The surface this nanobody covers is a hydrophobic stretch of strands and loops, bordered by lysines, an arginine and acidic side chains. It belongs to methionine--tRNA ligase from Bacteria candidate phyla, and the sequence may be just one domain of the enzyme. All structures here are computed, so every outcome is a prediction rather than a measurement.

Target: MISIDEFKKTELKVGKVLKVEEIEGLDKLYKLTVDLGEEKPRTILAGVKQFLKPKDLKNKNIVVVANLEPKEVRGVLSEGMLLAAEDEKGQPTLISPVAKVSPGTVIR

Starting nanobody: QVQLVESGGGLVQPRGSLRLSCAASGFIWTILSISWYRQAPGKEREMVSTIDLDTGSTNYSDSVKGRFTISRDNAKNTVYLHMNSLKPEDTAVYYCNADTLHYGPWGQGTQVTVSS

Numbering runs sequentially along each chain, without an antibody scheme. In the binder's CDR1, Trp29 lies against target Val48, Phe51, Ala84 and Pro92. In CDR2, Asp54 meets the target loop from Leu26 to Lys28, and in CDR3, Leu101 rests on target Leu29, Leu45, Ala46 and Val73. Every replacement is in the binder, and each variant is compared with the baseline, the best design so far.

## Positions 53 and 102

Q: What do L53F in CDR2 and H102Y in CDR3 do together?

A: The variant ranks about the same and is set aside. Phe53 leans on target Lys28 more than leucine does, while Tyr102 keeps histidine's contact with target Met81 but loses Leu68. The two effects may cancel, or both may be small.

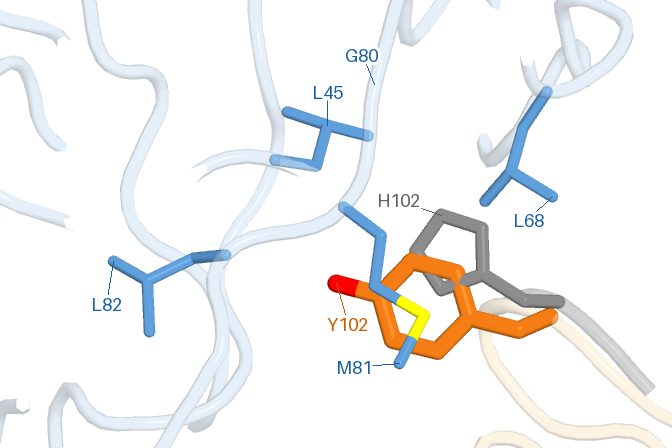
H102Y, old side chain gray and new orange, with target Leu45, Leu68, Gly80, Met81 and Leu82 in blue. Here and below, any dashes link polar atoms that lie close in one sampled model; a bond that most other predictions lack is treated as absent in the text.

## An amide at 99

Q: What happens when D99Q removes a negative charge from CDR3?

A: The ranking holds level, and the baseline stays. Glutamine gives up the salt bridge to target Lys71, and binder Thr100 loses its backbone hydrogen bond there, while binder Trp29 gains contact with target Gln91. That bridge seems to be worth little.

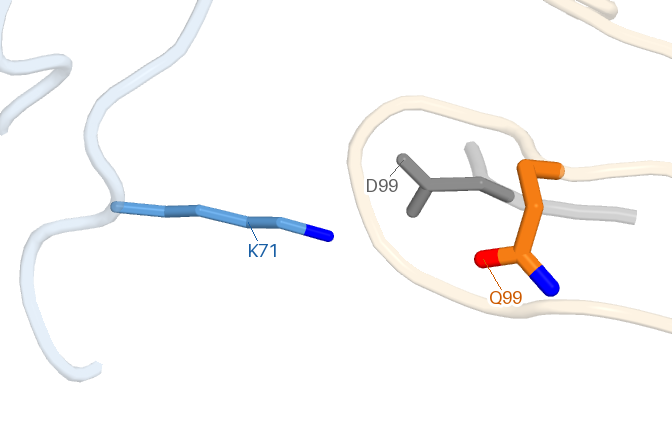
D99Q beside target Lys71.

## Position 28

Q: Does shortening a CDR1 side chain with I28V matter?

A: It makes no appreciable difference and is not kept. Either residue only grazes target Lys28 and Glu86, so the missing carbon probably has little to do here.

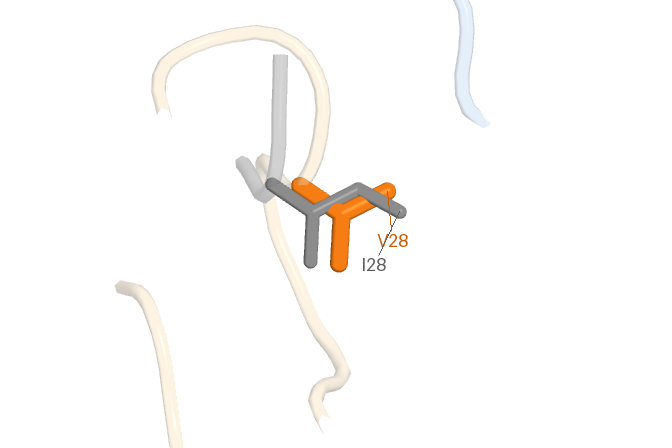
I28V, with no target residue near enough to draw.

## Positions 53 and 99

Q: How does L53F fare alongside D99E?

A: This variant ranks better and becomes the baseline. Glu99, one carbon longer than aspartate, forms its salt bridge with target Arg74 instead of Lys71. Phe53, like leucine, only brushes target Lys28. Binder Trp29 gains a backbone hydrogen bond to target Lys28, and binder Thr100 loses its bond to Lys71. The new salt bridge is a plausible cause, though this pair alone cannot establish it.

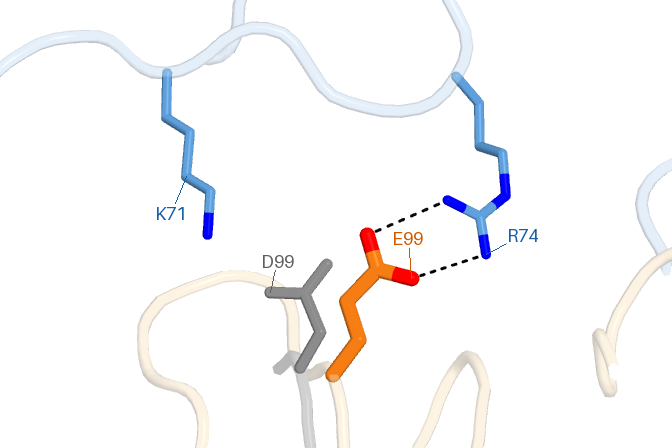
D99E with target Lys71 and Arg74.

## Serine at 31

Q: What follows when I31S puts a small polar residue into CDR1?

A: It ranks far worse, with no reliable placement on the target. Ile31 hardly touches target Lys28, so its contacts do not explain the loss. Its hydrophobic bulk may support the shape of CDR1.

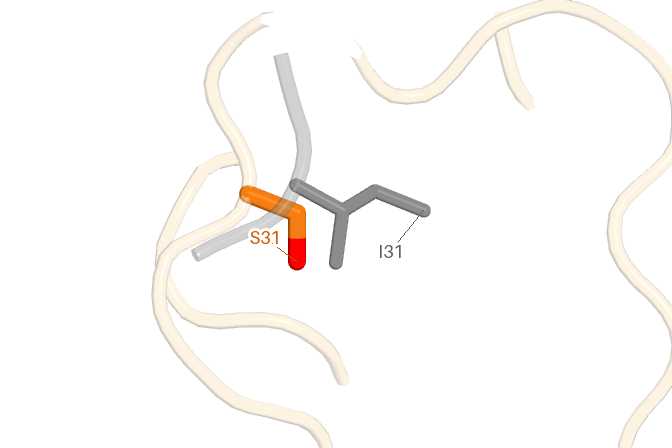
I31S laid onto the earlier design's pose, with no target residue near enough to draw.

## Tyrosine at 54

Q: How does CDR2 respond to an aromatic ring from D54Y?

A: The variant ranks far worse, and its pose is uncertain. Asp54 fits against target Leu26 and Lys28 and hydrogen-bonds to the backbone of Asp27 and Lys28. A short carboxylate suits a loop's backbone NH groups, an arrangement tyrosine probably cannot reproduce.

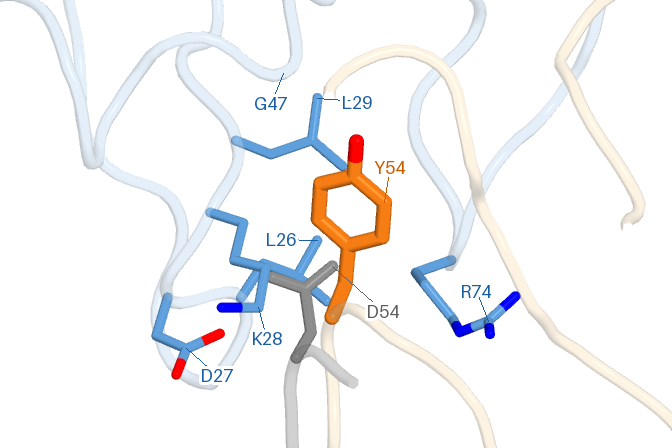
D54Y among target Leu26, Asp27, Lys28, Leu29, Gly47 and Arg74.

## Leucine at 53

Q: What if F53L restores the original CDR2 residue?

A: The ranking is essentially unchanged, so Phe53 stays. Both residues merely skim target Lys28. Binder Leu101 gains a backbone hydrogen bond to target Lys71 as binder Trp29 loses one to Lys28. Since this variant differs from the start only by D99E, it points to Glu99 as the source of the earlier gain.

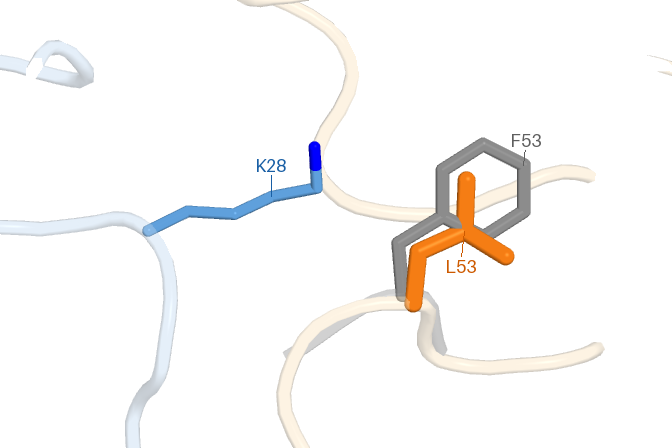
F53L beside target Lys28.

## Positions 32, 54 and 101

Q: What comes of L32V, D54S and L101A, a smaller side chain in each CDR?

A: Together they rank far worse, and no dependable pose emerges. In the baseline, both leucines touch target Leu29, and binder Asp54 bonds to the adjoining backbone. Shrinking all three probably removes packing and hydrogen bonds, but their shares cannot be separated.

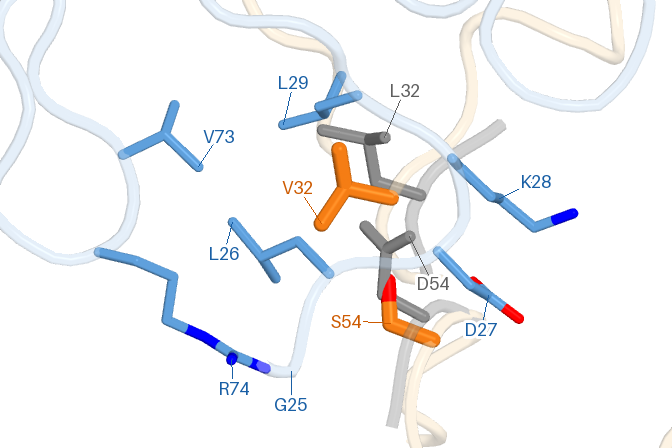
D54S and L32V with target Gly25 through Leu29, Val73 and Arg74.

## Positions 31, 99 and 100

Q: Where does I31L in CDR1, with E99D and T100D in CDR3, leave the design?

A: It ranks far worse and cannot be placed with confidence. Shortening Glu99 may break its bridge to target Arg74. Binder Ile31 and Thr100 have only marginal contact with target Lys28 and Lys71, respectively, but replacing them could alter the loops.

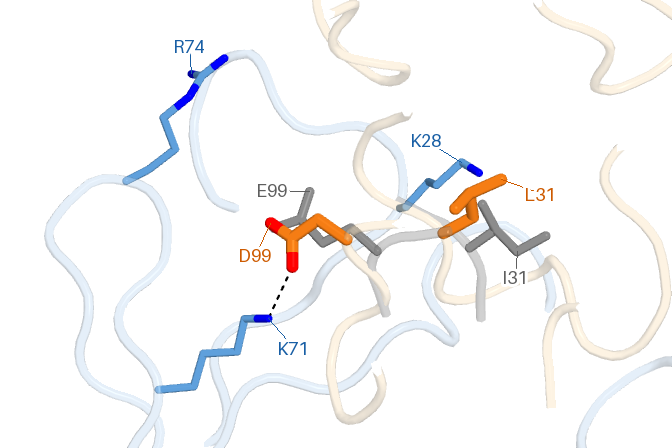
E99D and I31L with target Lys28, Lys71 and Arg74.

## Positions 28, 31 and 103

Q: And what of I28V and I31V in CDR1, with Y103D in CDR3?

A: The combination ranks better, and all three are carried forward. Val28 grazes target Glu86 and Val31 grazes target Lys28, as the isoleucines do. Asp103 just reaches target Lys71, whereas tyrosine has no steady contact. An acid near lysine may help, and valine keeps isoleucine's branching close to the backbone, unlike serine or leucine at 31. Such faint contacts do not identify the cause.

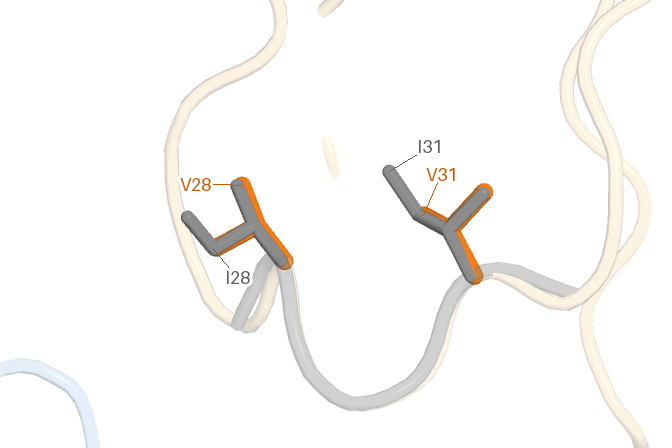
I31V and I28V, with no target residue near enough to draw.

## Positions 99, 103 and 104

Q: How do E99D, D103Y and G104S act together in CDR3?

A: The result ranks far worse. Asp99 pairs with target Lys71 instead of Arg74, Tyr103 loses the light touch on Lys71, and position 104 has no steady contact either way. Binder Thr100 regains its backbone bond to Lys71, but binder Leu32 leaves target Lys28, and binder Asp54 loses its backbone-to-backbone bond with target Asp27. Any of the replacements could contribute.

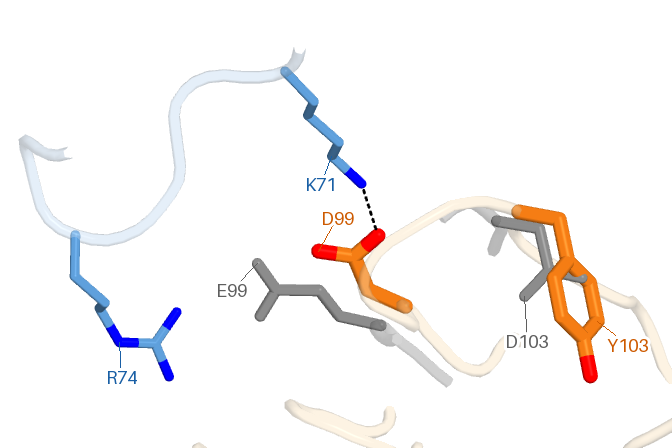
E99D and D103Y with target Lys71 and Arg74.

## Positions 29 and 33

Q: What happens when W29M and S33Y remove one ring from CDR1 and add another?

A: The variant ranks far worse, with no trustworthy pose. Trp29 spans target Gly47, Val48, Phe51, Ala84 and Pro92 and hydrogen-bonds to Glu86. Methionine has neither its broad face nor its ring NH, which may explain the loss. However, Ser33 sits at the fringe of target Arg74, where tyrosine could also interfere.

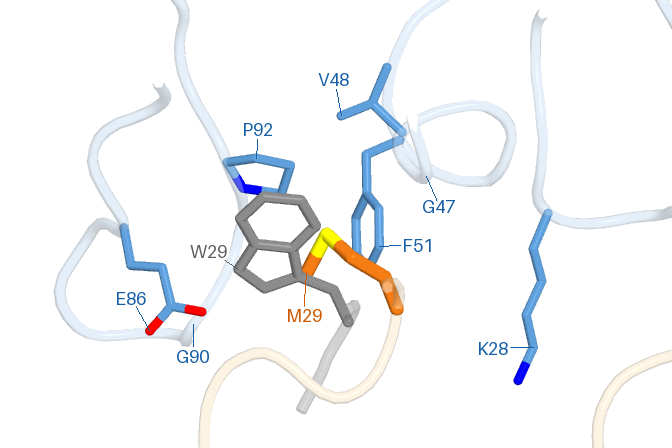
W29M with target Lys28, Gly47, Val48, Phe51, Glu86, Gly90 and Pro92.

## Serine at 104

Q: What does G104S do on its own?

A: It ranks worse, although neither residue steadily contacts the target. Binder Leu32 and Asp54 lose the same contacts as in the triple replacement containing G104S, and Thr100 gains the same bond. Glycine may permit a CDR3 backbone shape that helps seat the other loops.

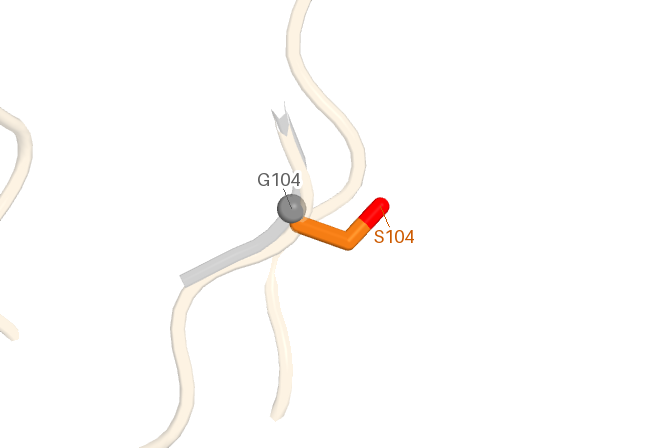
G104S, with no target residue near enough to draw.

## Histidine at 54

Q: How does D54H, which brings a polar ring to CDR2, compare?

A: It ranks far worse. His54 adds contact with target Leu29 and still bonds to the backbone of Lys28, but loses the bonds to Asp27. Binder Leu32 trades target Lys28 for Val73 and Arg74, binder Leu101 leaves target Leu29, and binder Arg72 approaches the like-charged target Lys28. The ring seems to disturb the fit beyond its own position.

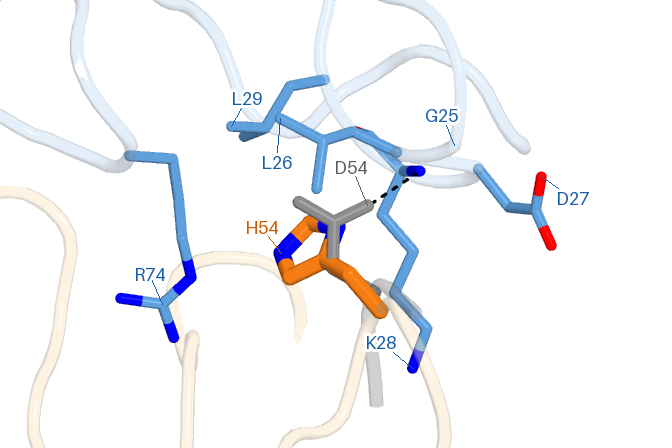
D54H with target Gly25 through Leu29 and Arg74.

## Positions 53, 54 and 101

Q: What is the effect of F53M and D54N in CDR2 with L101Y in CDR3?

A: This set ranks far worse. Met53 remains peripheral, and Asn54 keeps the bonds to the target loop, though without a charge. Tyr101 abandons leucine's hydrophobic patch for target Met81, and binder Trp29 loses its hydrogen bonds to target Lys28 and Glu86. Tyrosine may be too large for the patch, but its effect is not isolated.

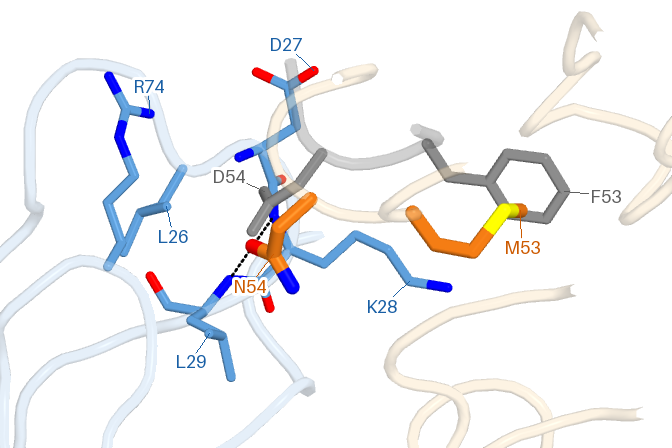
D54N and F53M with target Leu26 through Leu29 and Arg74.

## Tryptophans at 54 and 101

Q: What do the large rings of D54W and L101W bring?

A: The variant ranks far worse, and the pose shifts. Trp54 gives up aspartate's loop bonds and lies on target Leu29, Leu45, Lys71 and Val73, much of binder Leu101's former site. Trp101 moves to target Leu68 and Met81, and binder Trp29 again loses its hydrogen bonds. The new packing apparently cannot make up for the old fit.

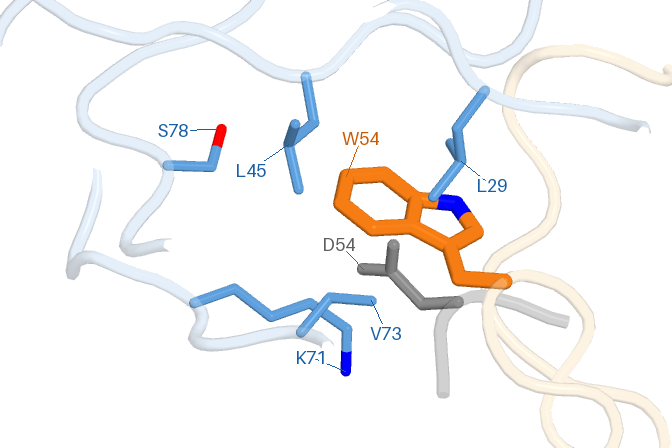
D54W, with the old binder laid onto the new pose, beside target Leu29, Leu45, Lys71, Val73 and Ser78.

## Lysine at 55

Q: What happens when T55K adds a positive charge to CDR2?

A: It ranks better and becomes the baseline. Thr55 only brushes target Gly25 and Leu26, whereas Lys55 lies against target Arg74, and binder Asp54 gains a salt bridge to that arginine. Like charges repel, but lysine also offers a long hydrocarbon stem for packing, and the binder's nearby acids may offset the repulsion.

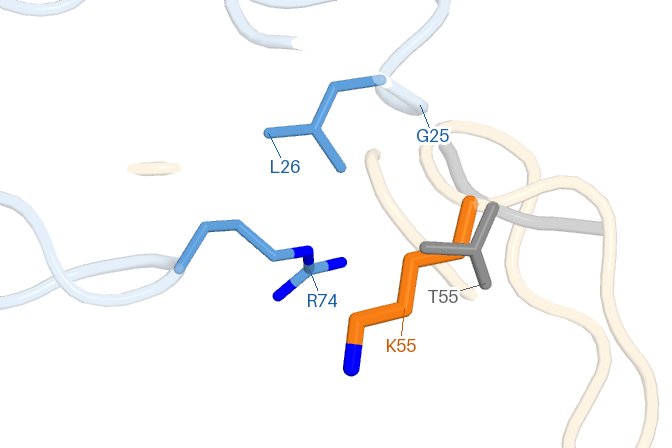
T55K with target Gly25, Leu26 and Arg74.

## What the target asks of a binder

The best design carries I28V, I31V, L53F, T55K, D99E and Y103D. It ranks far better than the start, and its interface is predicted with confidence.

Final nanobody: QVQLVESGGGLVQPRGSLRLSCAASGFVWTVLSISWYRQAPGKEREMVSTIDFDKGSTNYSDSVKGRFTISRDNAKNTVYLHMNSLKPEDTAVYYCNAETLHDGPWGQGTQVTVSS

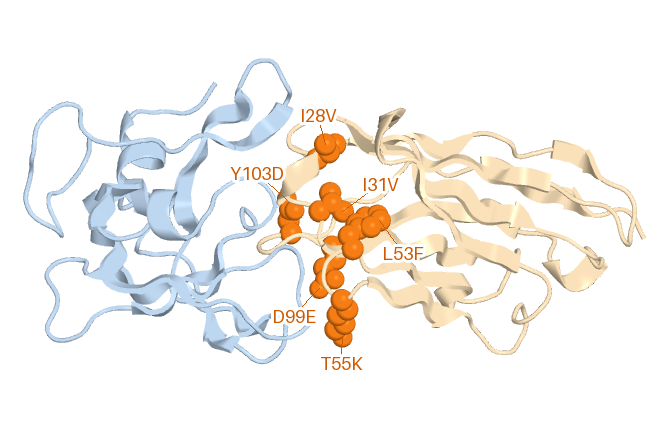
The final complex, target pale blue and binder pale orange, with side chains that differ from the start as orange spheres.

The predictions favor two hydrophobic anchors: a broad Trp29 on the target patch around Val48 and Phe51, and a compact Leu101 against target Leu29, Leu45, Ala46 and Val73. Binder Phe27 and Leu32 add packing beside them. The case for these anchors rests on contacts and combined replacements, since neither is changed alone.

They also favor a short acid at binder position 54, bonded to the target backbone from Asp27 to Leu29, and a longer acid at 99. Together with binder Asp52, these form salt bridges to target Arg74, with Lys55 packed alongside. At the binder's margins, isoleucine or valine suits 31 and glycine suits 104, while 28 and 53 tolerate modest hydrophobic swaps.

The changes to avoid, by these predictions, are rings at 54, serine at 31 or 104, and combinations that resize the anchors. Even a residue with almost no target contact can matter greatly to predicted binding.